# Editing an antibody Fv against a DUF3006 protein

The target was a DUF3006 domain-containing protein from Sporomusaceae: MRLKAVIDRFEGSKAVLLAGEQEIGVNWPSELLPEAKEGDILAIEITVDVEATQQARAEIDALFEQIIRQDGNNNN

The starting binder was an antibody Fv: VH: QITLKESGPTLVKPTQTLTLTCTVSGFDQEIKRSNWIRQPPGKALEWLGVIYLKRSADYNAAFMSRLTITKDNSKNQVVLTMNNMDPVDTATYYCARGDGTKHGSALEYWGQGTLVTVSS VL: DIQMTQSPSSLSASVGDRVTITCKASQDIEGFLAWYQQKPGKAPKLLIYDASKRQTGVPDRFSGSGYGTDFTFTISSLQPEDIATYFCQQYDDEPSTFGQGTKLEIK

None of these binders was made or assayed; all structures and binding effects are predictions. Residues are numbered sequentially along each chain.

The site comprised target strand residues V6 to E11, L18, E23 and G39, with loop residues G12, S13, S30 and A36 to E38. Heavy-chain CDR-H2 lay against target D8 and R9, CDR-H1 and CDR-H3 reached F10 and E38, and the light chain sat beside E11 to S13. Each mutant was compared with the template, meaning the best design up to that point.

## Heavy-chain Y52F

Heavy-chain Y52, in CDR-H2, rested against target R9. Removing its hydroxyl left predicted affinity about the same, and the template was retained. The mutant could not be placed reliably on the target, so its contacts offered no explanation.

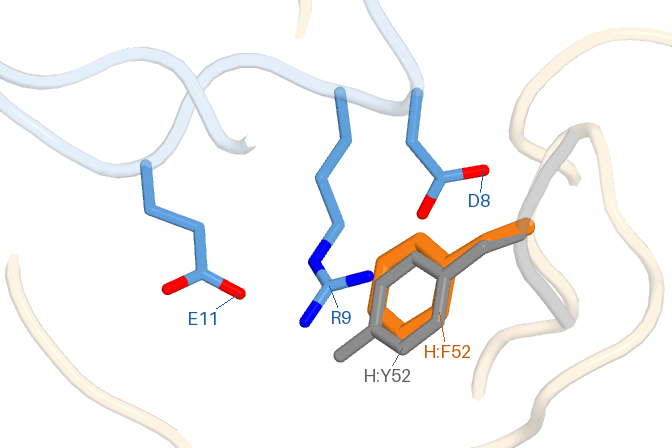
Heavy-chain Y52F, with the old side chain in gray, the new one in orange, and target D8, R9 and E11 in blue. In every panel, a dashed line is a polar contact in that particular model; a bond that most other predictions lack is treated as absent in the text.

## Light-chain E94H

Light-chain E94, in CDR-L3, held its negative charge near target E11. Histidine here was predicted to strengthen binding, and the mutant became the template. H94 made no persistent target contact, so the gain probably came from relieving repulsion between carboxylates.

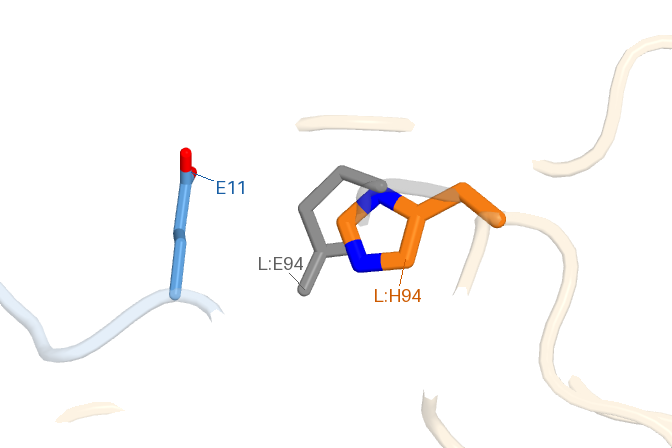
Light-chain E94H beside target E11.

## Heavy-chain R33T

Heavy-chain R33, in CDR-H1, formed a salt bridge with target E38 and a hydrogen bond to the F10 backbone. With threonine, predicted affinity increased, and the edit was kept.

T33 hydrogen-bonded to target E38 through both backbone and side chain, while heavy-chain K102 gained bonds to the backbones of target S30 and L33. A short polar residue apparently suited this spot better than a long, charge-complementary one.

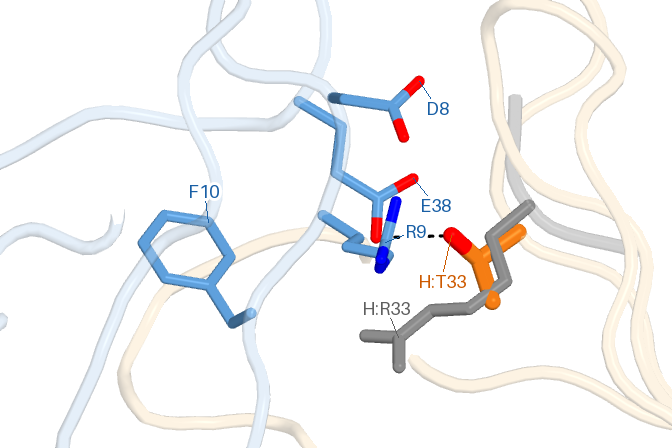
Heavy-chain R33T with target D8, R9, F10 and E38.

## Heavy-chain S105N

Heavy-chain S105, in CDR-H3, had no stable contact with the target. Asparagine made little difference to predicted affinity and was not adopted. It only grazed target F10, E11 and G12, perhaps too lightly to matter.

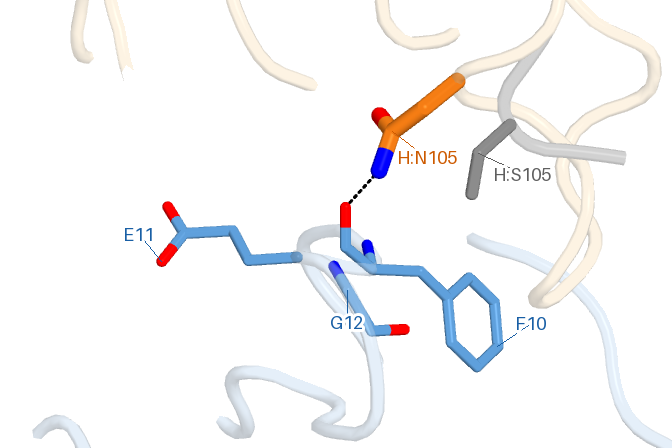
Heavy-chain S105N near target F10, E11 and G12.

## Heavy-chain K32I+Y52K

Heavy-chain K32, in CDR-H1, touched target E38 and hydrogen-bonded to its backbone, while heavy-chain Y52 leaned on R9. The mutant was expected to be a much weaker binder and was discarded.

No dependable bound structure emerged. Isoleucine cannot make a side-chain hydrogen bond, and lysine might repel target R9, but neither effect was isolated.

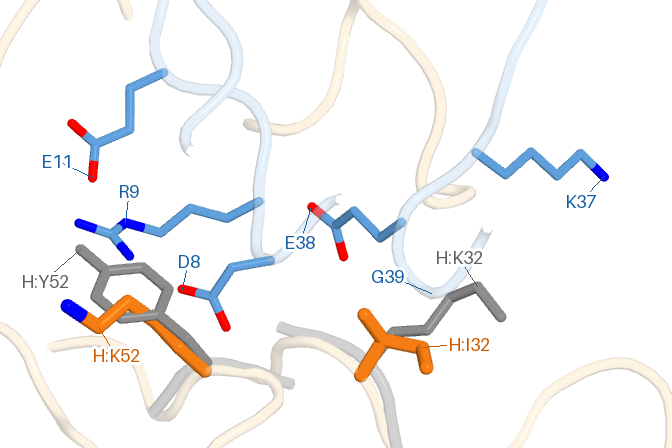
Heavy-chain K32I+Y52K with target R9, E38 and their neighbors.

## Heavy-chain Y52H+K54R

Heavy-chain Y52 contacted target R9; nearby K54 lay against target V6 and L18 and bonded to D8 through its backbone. Predicted binding was essentially unchanged, so the template stood.

H52 added a hydrogen bond to target R9, and R54 added a salt bridge with E23. These extra contacts did not explain the flat result, although the cost of stripping water from polar groups may have offset them.

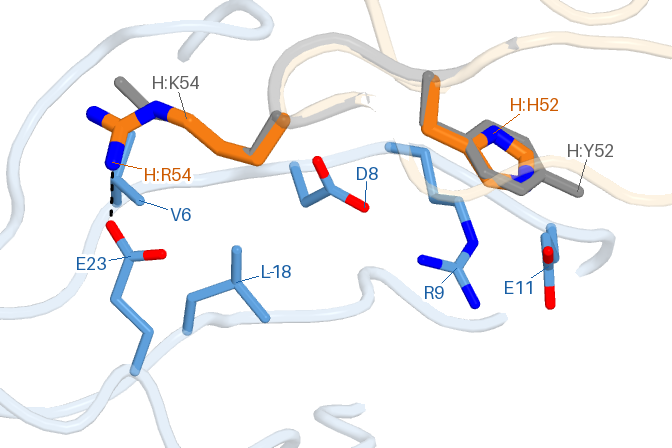
Heavy-chain Y52H+K54R with target V6, D8, R9, L18 and E23.

## Heavy-chain K102F

Heavy-chain K102, in CDR-H3, touched target F10 and S30 and hydrogen-bonded to the S30 and L33 backbones. Phenylalanine was predicted to weaken binding and was dropped.

The ring contacted target F10, S13 and S30 but could not supply those bonds, and heavy-chain H103 lost its hydrogen bond to target E35. Nonpolar contact seemingly did not repay the polar losses.

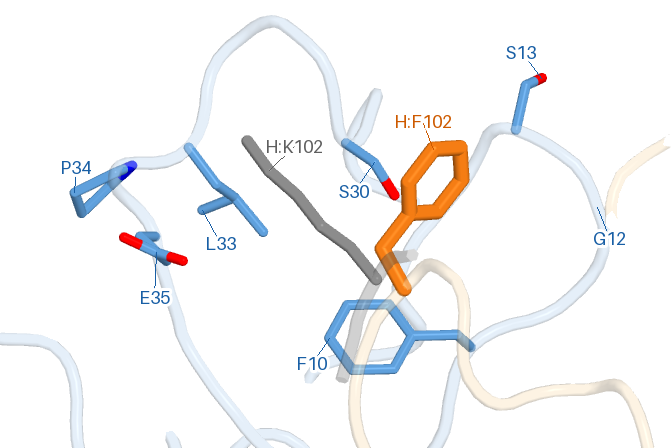
Heavy-chain K102F among target F10, S13, S30, L33 and E35.

## Heavy-chain T33L+S56I

Heavy-chain T33 hydrogen-bonded to target E38, whereas S56, in CDR-H2, merely brushed target D8 and R9. Predicted affinity decreased sharply, and neither edit was kept.

The modelled complex was too uncertain to interpret. Losing the threonine hydroxyl was a plausible cause, as was added bulk at either position.

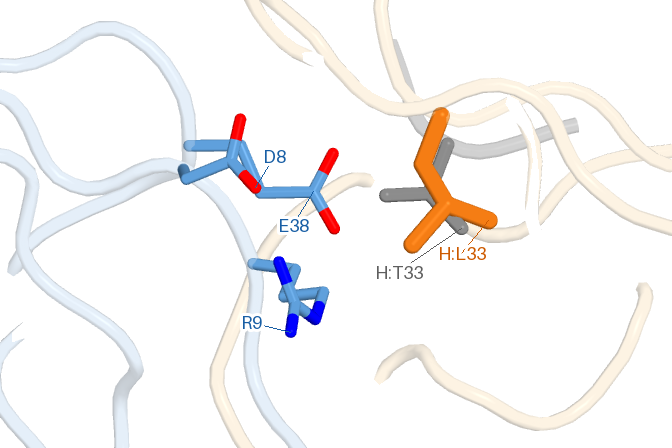
Heavy-chain T33L with target D8, R9 and E38.

## Heavy-chain K32R+Y52G

In the template, heavy-chain K32 engaged target E38 and the Y52 ring met target R9. Together, the edits were predicted to weaken binding greatly, and the mutant was set aside.

R32 still bonded to the target E38 backbone, but G52 scarcely reached R9, which heavy-chain T33 and S56 now contacted. Losing the ring and loosening the loop may have been costly, though arginine's share was unknown.

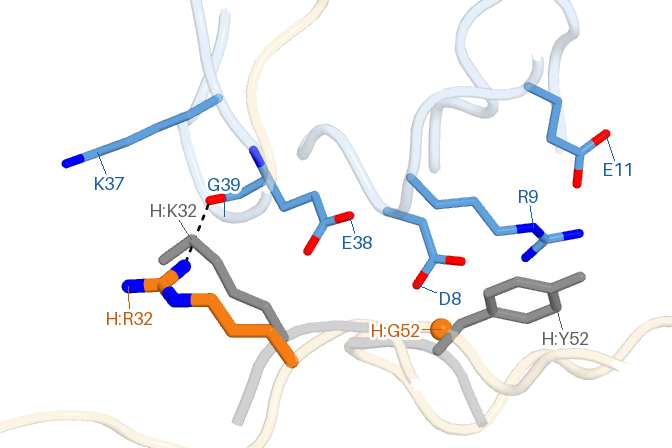
Heavy-chain K32R+Y52G with target D8, R9, K37 and E38.

## Heavy-chain Y52F+S105N

This mutant combined earlier edits at heavy-chain Y52, which touched target R9, and heavy-chain S105, which lacked a steady partner. It was expected to be a stronger binder and became the template.

F52 stayed against target R9, and N105 now hydrogen-bonded to the F10 backbone, although heavy-chain K102 lost its bonds to target S30 and L33. Neither edit had helped alone, suggesting that together they allowed a somewhat different seating.

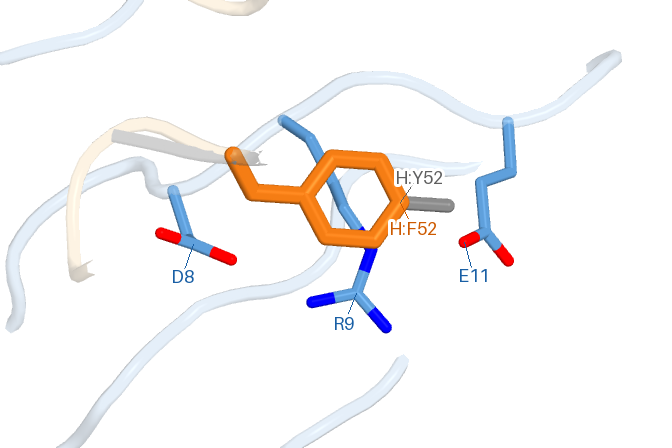
Heavy-chain Y52F beside target D8, R9 and E11.

## Heavy-chain F52M

Heavy-chain F52 pressed against target R9. Methionine brought a large decrease in predicted affinity, so phenylalanine stayed.

M52 still touched R9, leaving the loss unexplained by contacts alone. A flat aromatic ring may support arginine better than a flexible chain does, possibly through a cation–π interaction.

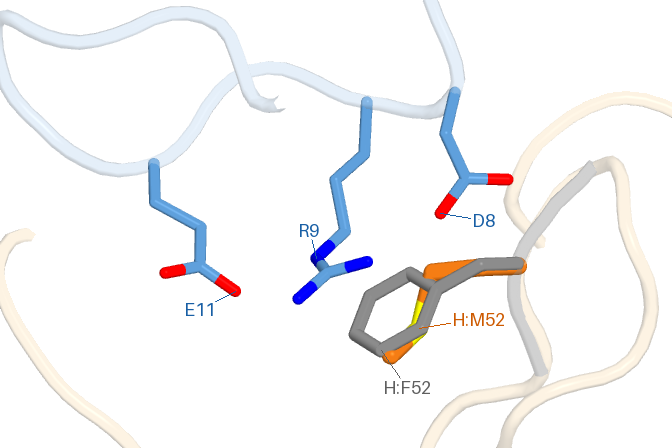
Heavy-chain F52M beside target D8, R9 and E11.

## Heavy-chain S56W

Heavy-chain S56 made only glancing contact with target D8 and R9. The tryptophan mutant was expected to be a weaker binder and was not carried forward.

W56 found no lasting partner, and heavy-chain K54 lost contact with target V6. The bulky ring may have displaced CDR-H2.

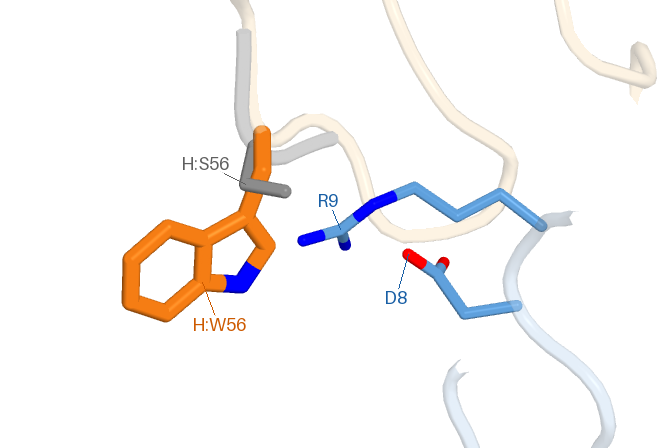
Heavy-chain S56W near target D8 and R9.

## Heavy-chain L53R

Heavy-chain L53, in CDR-H2, nestled against target D8 and G39, its backbone hydrogen-bonded to D8. Arginine was predicted to weaken binding severely, and leucine was retained.

R53 touched target V6 and formed a salt bridge with D8, but the backbone bond and G39 contact disappeared. Heavy-chain K54 also traded target V6 for a salt bridge with E23. Charge pairing apparently could not replace the loop's original fit.

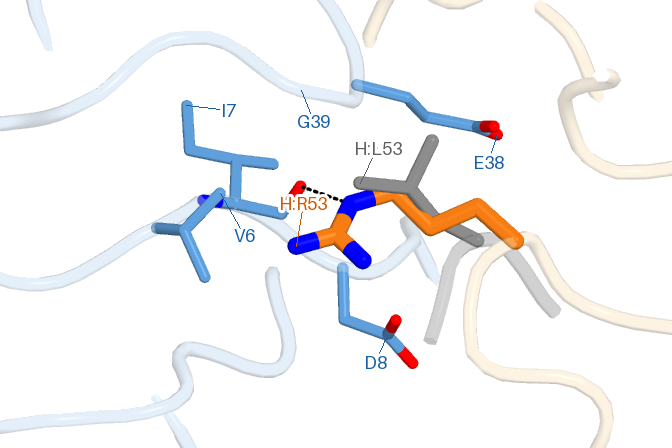
Heavy-chain L53R with target V6, D8, E38 and G39.

## Heavy-chain K32R + light-chain H94Y

Heavy-chain K32 lay against target E38, while light-chain H94 had no consistent contact. Predicted affinity increased, making this mutant the template.

R32 touched target K37 and E38 and bonded to the E38 backbone, despite K37's like charge. Y94 settled against target E11, and light-chain D92 gained a backbone-to-backbone bond with G12, though light-chain D93 brought its charge near E11. Broader contact probably outweighed the repulsions, but neither edit could be credited alone.

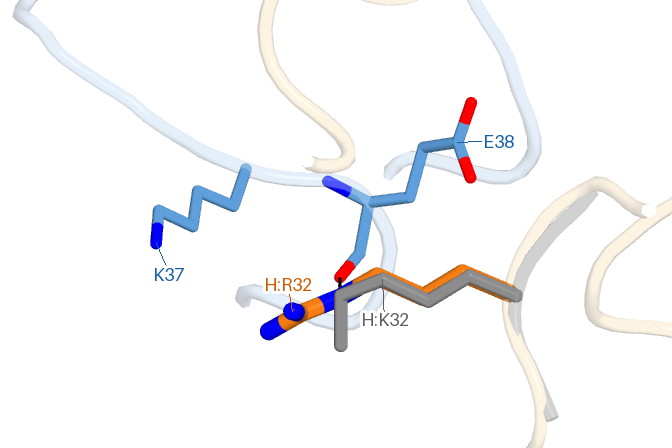
Heavy-chain K32R with target K37 and E38.

## Heavy-chain T33S+G100I

Heavy-chain T33 hydrogen-bonded to target E38, and G100, in CDR-H3, paired with that residue backbone to backbone. Predicted affinity decreased steeply, and the template remained.

Those bonds survived, and I100 added contact with target E38, so the contacts did not readily explain the drop. Heavy-chain R32 left target K37 and heavy-chain K102 shifted from S30 toward L33 and P34. Replacing glycine may have strained the loop, although serine could also have contributed.

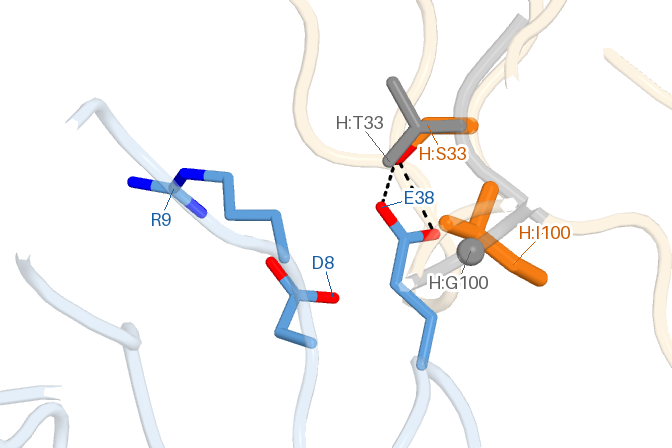
Heavy-chain T33S+G100I with target D8, R9 and E38.

## The final design

The best design carried heavy-chain K32R+R33T+Y52F+S105N and light-chain E94Y: VH: QITLKESGPTLVKPTQTLTLTCTVSGFDQEIRTSNWIRQPPGKALEWLGVIFLKRSADYNAAFMSRLTITKDNSKNQVVLTMNNMDPVDTATYYCARGDGTKHGNALEYWGQGTLVTVSS VL: DIQMTQSPSSLSASVGDRVTITCKASQDIEGFLAWYQQKPGKAPKLLIYDASKRQTGVPDRFSGSGYGTDFTFTISSLQPEDIATYFCQQYDDYPSTFGQGTKLEIK

It was expected to be a much stronger binder than the starting Fv, with moderate confidence in its modelled interface.

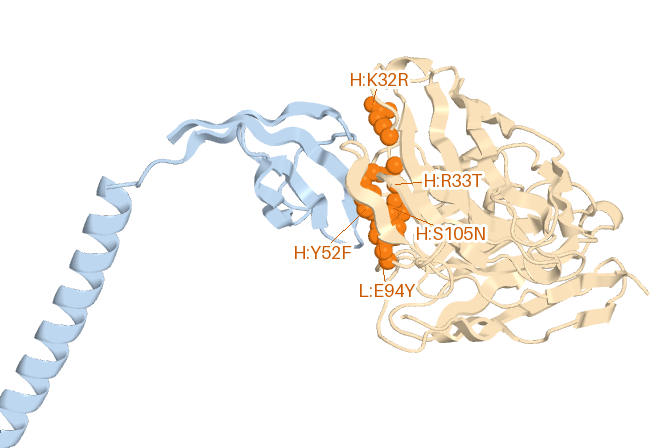
The final complex, with the target in pale blue, the binder in pale orange, and side chains that differ from the start as orange spheres.

## What this target wants from a binder

The predictions favored an interface built around target D8, R9 and E38. Target R9 preferred an aromatic ring at heavy-chain 52, and D8 suited the backbones of heavy-chain L53 and K54. Target E38 was best served by a short hydrogen-bonding threonine at heavy-chain 33, alongside the backbone of heavy-chain G100.

Around this core, the predictions favored lysine over phenylalanine at heavy-chain 102, and a nonacidic light-chain 94 beside target E11. Heavy-chain N105 helped in combination with F52, and heavy-chain R32 and light-chain Y94 were favored as a pair.

The predictions argued against nonaromatic residues at heavy-chain 52, arginine at 53 and bulk at 56, and, less certainly, against replacing T33 or G100. Added salt bridges did not reliably raise predicted affinity; preserving the fit of the loops appeared to matter more.